Designing a nanobody against RuvC

A histidine near the end of the target chain, set on a helix among nonpolar neighbours, is the landmark of this site: its ring offers both a surface to pack against and nitrogens for hydrogen bonding. The target is the crossover junction endodeoxyribonuclease RuvC from the PVC group of bacteria. All structures here, and the effects of all sequence changes, are computed rather than measured.

Target sequence: MPRRRGPWCNSSRRSKIWTTSRVCIATRISLTSWLPSFRSSKVGERADVVILGVDASLRCTGLAVVQLRGSSLSAVHHEVVRNSSRLSHGECLLRLYRRLREVIGEHHPSAVVLESAFYRRNVRTAITLGEARGVVLAAAAESGVGVFEYSPREIKLAMVGSGAAHKSQVSYMVQGVLSLPSPPPEDAADAFAAAICHAHRLSAP

Starting nanobody: QVQLQESGGGLVQAGGSLRLSCAASGSLSSGYTMTWYRQAPGKQREWVATMGGDGELLYASSVEGRFTLSRDNAKNTVYLQMNSLKPEDTAVYYCNLFQGGKFYWGQGTQVTVSS

Numbering runs sequentially along each chain, with no antibody scheme. The histidine is target H200, and at the start it hydrogen bonds with binder T35 and Y37. The binder's CDR2 lies against target R153 and L157, while CDR3 makes backbone hydrogen bonds with target S71, L73 and V177. Each trial modifies the current lead, initially this starting design.

Trial 1. The verdict on G31F+T50F+F103S is a greatly impaired binder in prediction. No reliable pose emerges, so only the old contacts offer clues. Binder F103 rests against target L68, S71, A199, H200 and S203, and serine would give up most of that packing. The new rings at binder positions 31 and 50 may also crowd the interface.

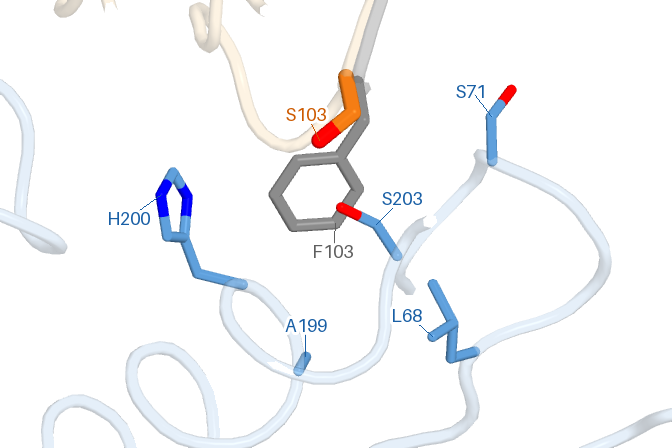
F103S laid onto the earlier pose, with the old side chain gray, the new one orange, and target L68, S71, A199, H200 and S203 blue. Only one of the repeated predictions is pictured each time, with dashes for its possible hydrogen bonds; the text follows the consensus of the predictions, so the two can differ.

Trial 2. For T33I+K102R, predicted binding moves downward. Binder T33 hydrogen bonds to the backbone of target L157, whereas isoleucine has no hydroxyl and only grazes M159 and V160. Binder R102 trades packing on target S71 for a hydrogen bond to it, which apparently does not compensate.

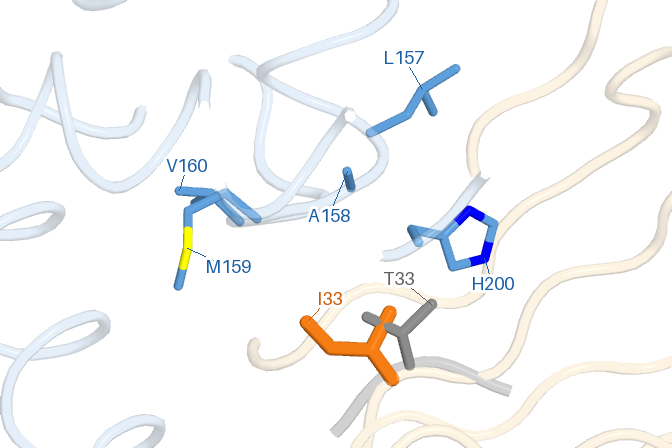
T33I with target L157, M159 and V160.

Trial 3. With D54W+G101L, the binder is expected to grip the target far worse. Its placement becomes uncertain. Binder D54 has no lasting contact to lose, but G101 bonds backbone to backbone with target L73 and V177. So close an approach may leave no room for a leucine side chain.

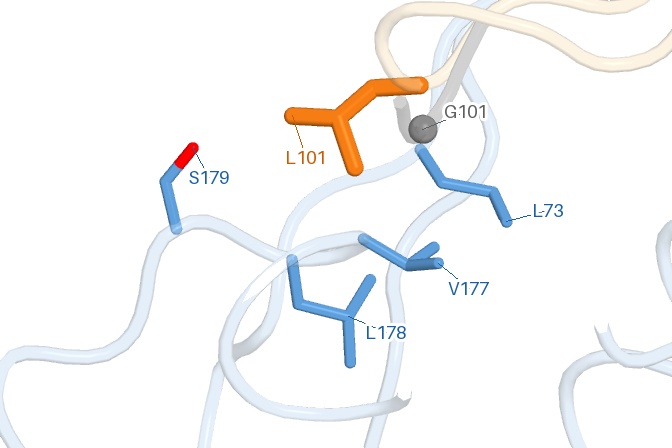
G101L with target L73, V177, L178 and S179.

Trial 4. The computed change in binding for T50I+F98R is a large decrease. The variant has no dependable pose. Binder F98 lies against target V177 and I196, a nonpolar setting probably ill suited to charged arginine, though the replacement of binder T50 beside target L157 may contribute.

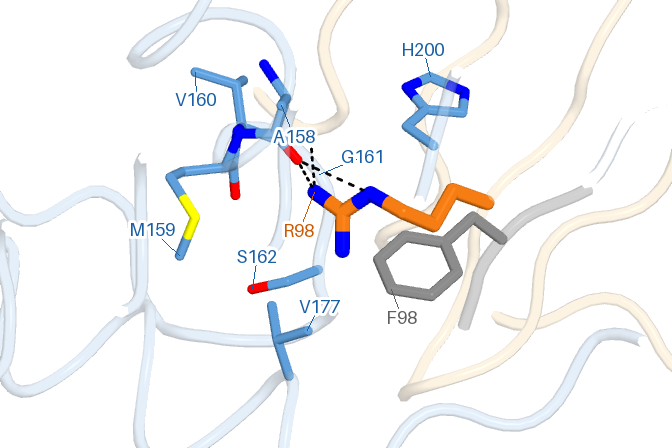
F98R with target V160, S162, V177 and H200.

Trial 5. Next to the current lead, T50L+L58H+F98Y is predicted to bind better. The nanobody shifts on the target. Binder Y98 keeps the packing on target V177, exchanges I196 for L73 and S162, and hydrogen bonds to the V177 backbone, plausibly a benefit of its added hydroxyl. Binder L50 meets nonpolar target V160 where threonine met L157, and H58 retains target L157 while leaving R153 and E154. Elsewhere, binder W47 gains target L157, binder T33 settles against target G161, and the backbone bond to target R153 passes from binder L57 to Y59. No single replacement can be credited, and all three go forward in the new current lead.

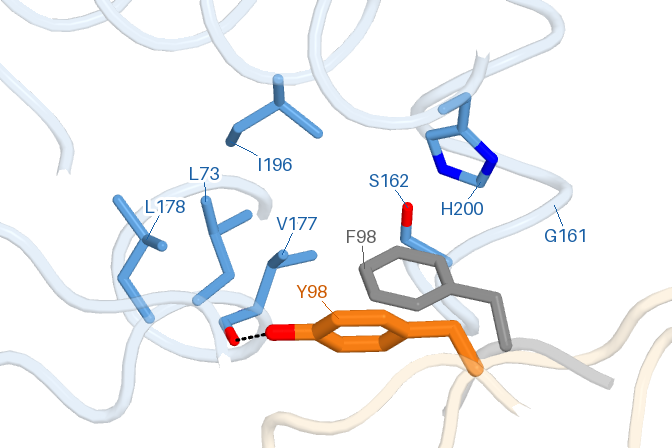
F98Y with target L73, S162, V177 and I196.

Trial 6. For H58V+Y98F+K102Q, the modelled verdict is a much weaker binder. In an altered pose, binder F98 still touches target V177 but lacks the hydrogen bond and the packing on L73 and S162. The smaller V58 loses target L157 and merely brushes R153. Binder Q102 gains hydrogen bonds to target S71, a reminder that new bonds need not improve an interface overall.

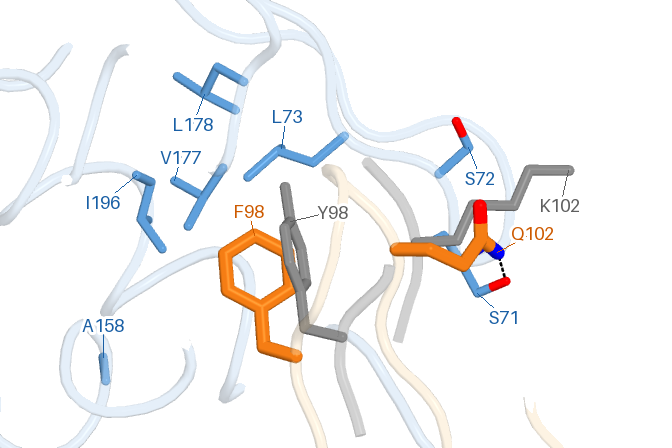
Y98F and K102Q with target S71, S72, L73 and V177.

Trial 7. D54Y+Y98H+F103Y sends predicted binding sharply downward. No pose can be trusted. Histidine at binder position 98 may be too short to reach the target V177 backbone, while tyrosine at 103 would bring a hydroxyl toward nonpolar target L68, L73 and A199. Binder D54 only skims target H166, so its part is unclear.

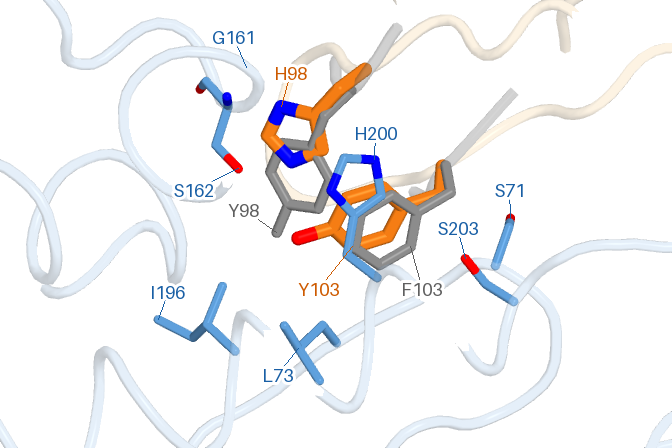
F103Y and Y98H with target S71, L73, S162 and H200.

Trial 8. With T35Q+Y98L+K102Q, the predicted grip is far worse. The complex is too uncertain to read. Leucine has neither the ring nor the hydroxyl of binder Y98, and the longer glutamine at binder position 35 might crowd target G161, which threonine just reaches.

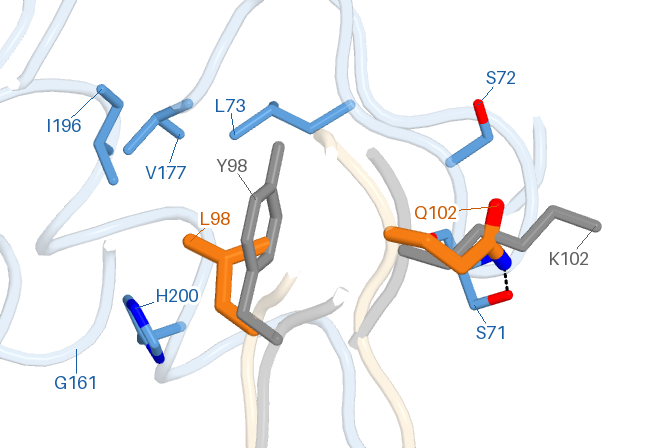
Y98L and K102Q with target S71, S72, L73 and V177.

Trial 9. T33I+L50T brings a large decrease in computed binding. No convincing arrangement is found. In the current lead, binder T33 and L50 cover adjacent target residues, G161 and V160. Restoring threonine at 50 probably removes nonpolar contact, and isoleucine at 33 may fit poorly so near the helix backbone.

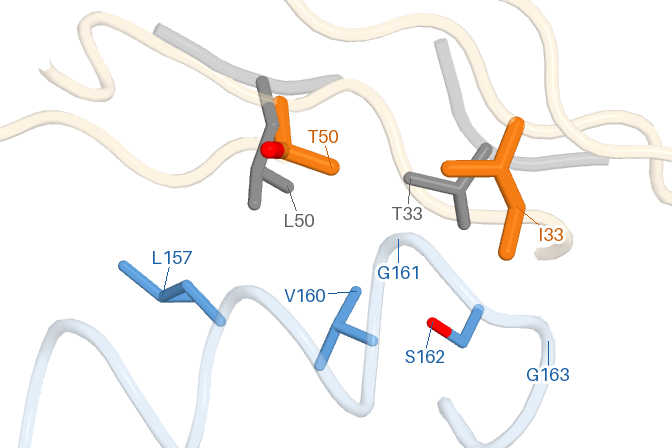
T33I and L50T with target L157, V160 and G161.

Trial 10. Compared with the current lead, T35Q+E56Y+K102H is expected to bind far worse. The variant cannot be placed reliably. The old contacts are modest: binder T35 and E56 hardly reach the target, and K102 leans on target S72. They do not explain a loss this large.

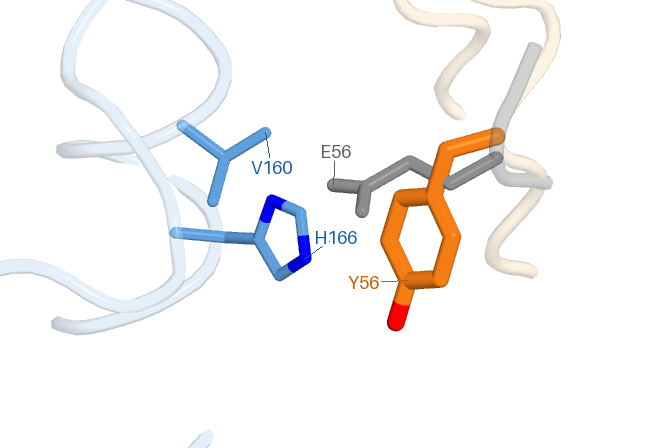
E56Y laid onto the earlier pose, with target V160 and H166.

Trial 11. The prediction for L57T+H58G is an impaired binder. Neither leucine nor threonine at binder position 57 holds a contact. Glycine at 58 removes the ring that lay against target L157, the likelier cause, and binder R45 also loses its contact with target A204.

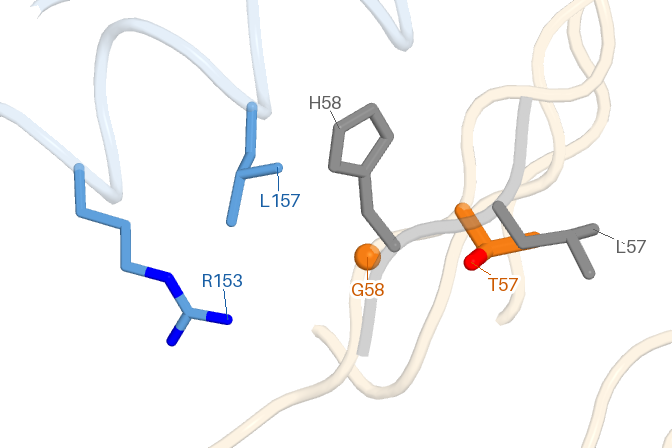
H58G and L57T with target R153 and L157.

Trial 12. For E56I+K102L+F103L, modelled binding heads steeply downward. With no credible pose, the cause stays open. Leucine could alter the packing of binder F103 around target L68 and H200, while the other replacements turn charged binder residues into greasy ones, perhaps where solvent reaches them.

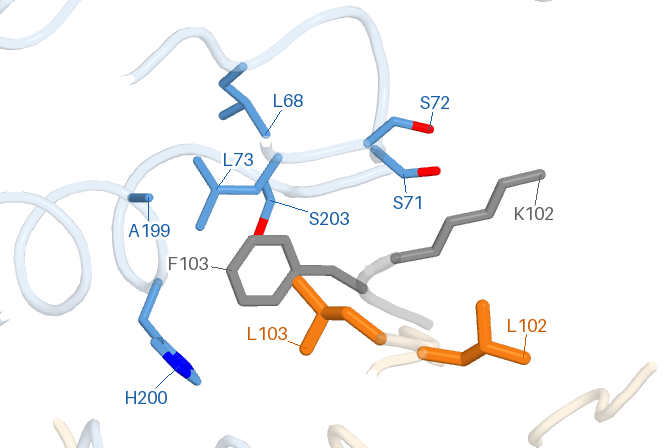
F103L and K102L laid onto the earlier pose, with target L68, S72, A199 and H200.

Trial 13. With H58M+Y98F+F103S, the nanobody is predicted to hold the target far less well. Its position is unresolved. Removing the hydroxyl of binder Y98 and the ring of F103 plausibly weakens CDR3 both at target V177 and around L68 and A199. The effect of binder M58 cannot be separated.

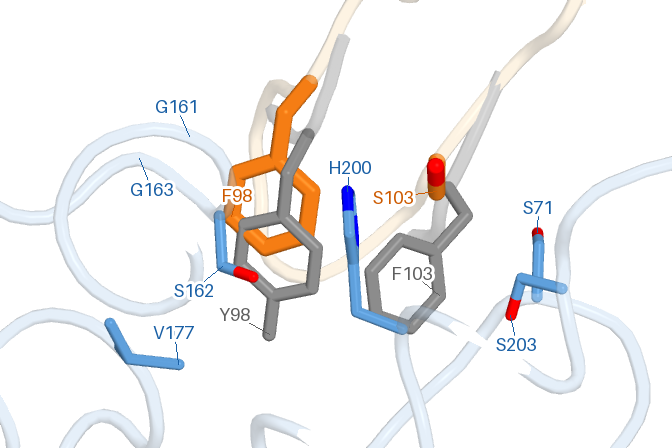
Y98F and F103S with target S71, S162, V177 and H200.

Trial 14. The expected change in binding for L50V+E56Y+Y98L is a large decrease. Again no firm pose appears. Valine may fall short of target V160, which binder L50 reaches, and a leucine side chain at binder position 98 cannot hydrogen bond to target V177.

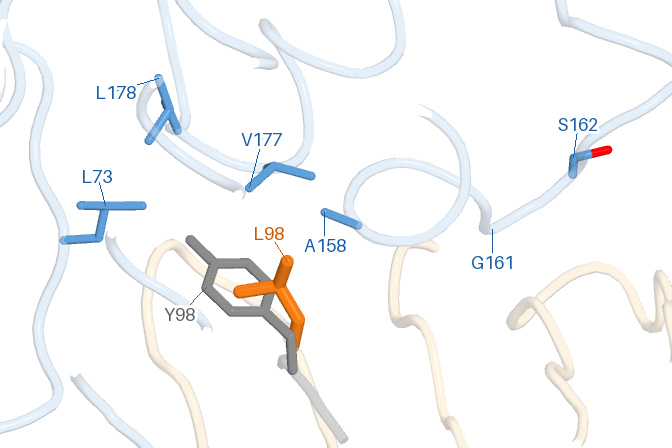
Y98L with target L73, S162 and V177.

Trial 15. Next to the current lead, G52L+K102R is computed to bind far worse. Binder G52 has no regular partner, but L52 meets target Q175, and the pose moves. Binder R102 has no stable contact where lysine had target S72, and binder H58, Y59 and Y98 lose their links to target L157, R153 and L73, respectively. Added bulk at 52 may lever the nanobody out of position.

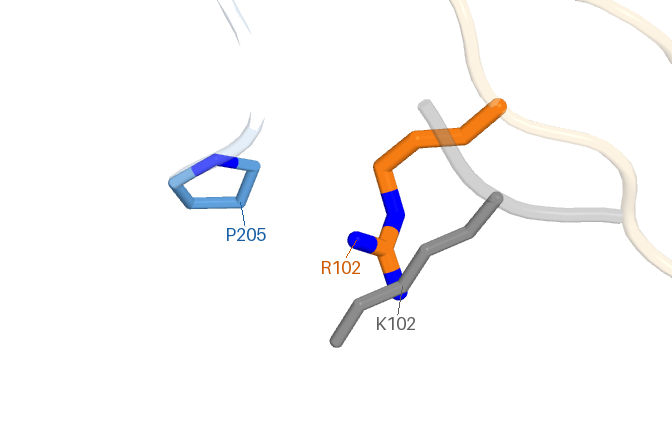
K102R with target P205, the old binder laid onto the new pose.

Trial 16. The predicted verdict on Y59R+F103L is an improved binder. Binder R59 keeps the hydrogen bond to target R153, which is made through the backbone. Binder L103 gives up target L73 and S203 but retains L68, A199, H200 and the backbone bond with S71. Binder N96 now hydrogen bonds to target H200 in place of binder Y37. Binder R45 moves from target A204 to R201, K102 gains target S71, and W105 leaves target P205. The smaller leucine may let this region settle differently, although R59 could share the credit. F103L also appears in trial 12, so its companions evidently matter. Both replacements join the current lead.

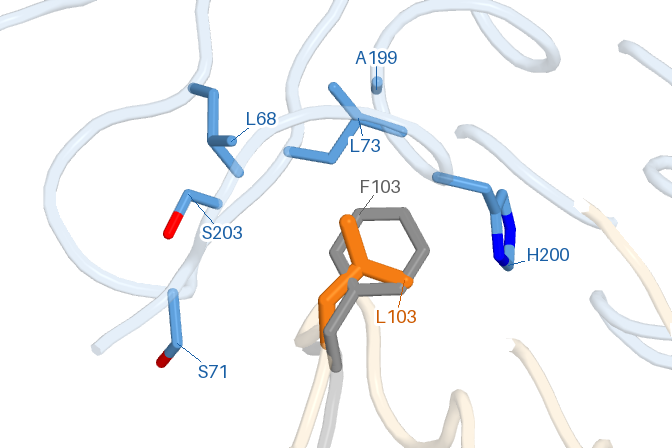
F103L with target L68, S71, L73, A199, H200 and S203.

Trial 17. T33I+R59D+G101S turns predicted binding sharply downward. The pose is no longer well defined. Even serine may disturb the backbone bond between binder G101 and target L73, but the charge reversal at binder position 59 or the isoleucine at 33 could also be responsible. The current lead stands.

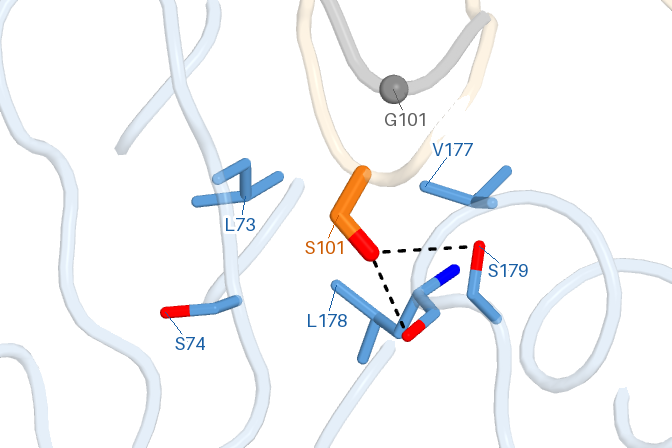
G101S with target L73, S74, V177 and L178.

The best design overall comes from trial 16 and carries T50L+L58H+Y59R+F98Y+F103L. It is predicted to bind far better than the start, with moderate confidence in the modelled interface.

Final nanobody: QVQLQESGGGLVQAGGSLRLSCAASGSLSSGYTMTWYRQAPGKQREWVALMGGDGELHRASSVEGRFTLSRDNAKNTVYLQMNSLKPEDTAVYYCNLYQGGKLYWGQGTQVTVSS

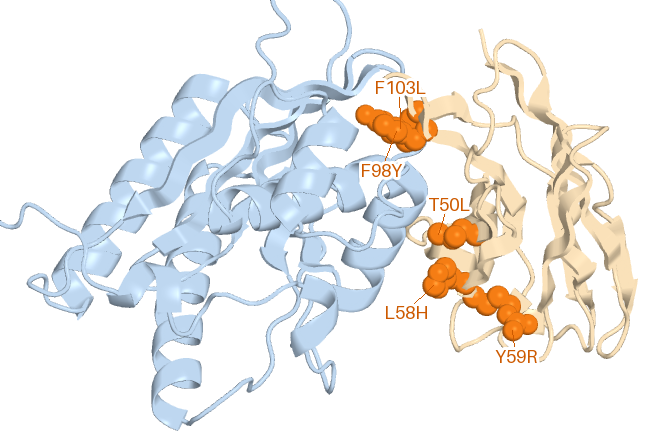
The whole final complex, with the target pale blue, the binder pale orange, and side chains that differ from the start as orange spheres.

The predictions favor a CDR3 that combines backbone pairing with well-fitted side chains. At binder position 98 they favor tyrosine, which packs against target L73, S162 and V177 and bonds to the V177 backbone. They favor glycine at 101, paired with target L73, and a nonpolar residue at 103 facing target L68, A199 and H200, with leucine in the best design. Between these, binder K102 lies along target S71 and S72.

On the helical surface around target L157 and V160, the favored set is binder W47, leucine at 50 and histidine at 58, with the backbone of R59 bonded to target R153. Binder N96, Y37 and W105 surround target H200, while framework Q44 bonds to target Y150 and R45 to target R201.

The predictions disfavor variants that replace binder Y98 or K102, add a side chain at 52 or 101, put a hydroxyl at 103, shorten 50 or 58, or place isoleucine at 33. Each of these replacements comes with others, so the individual preferences remain inferences.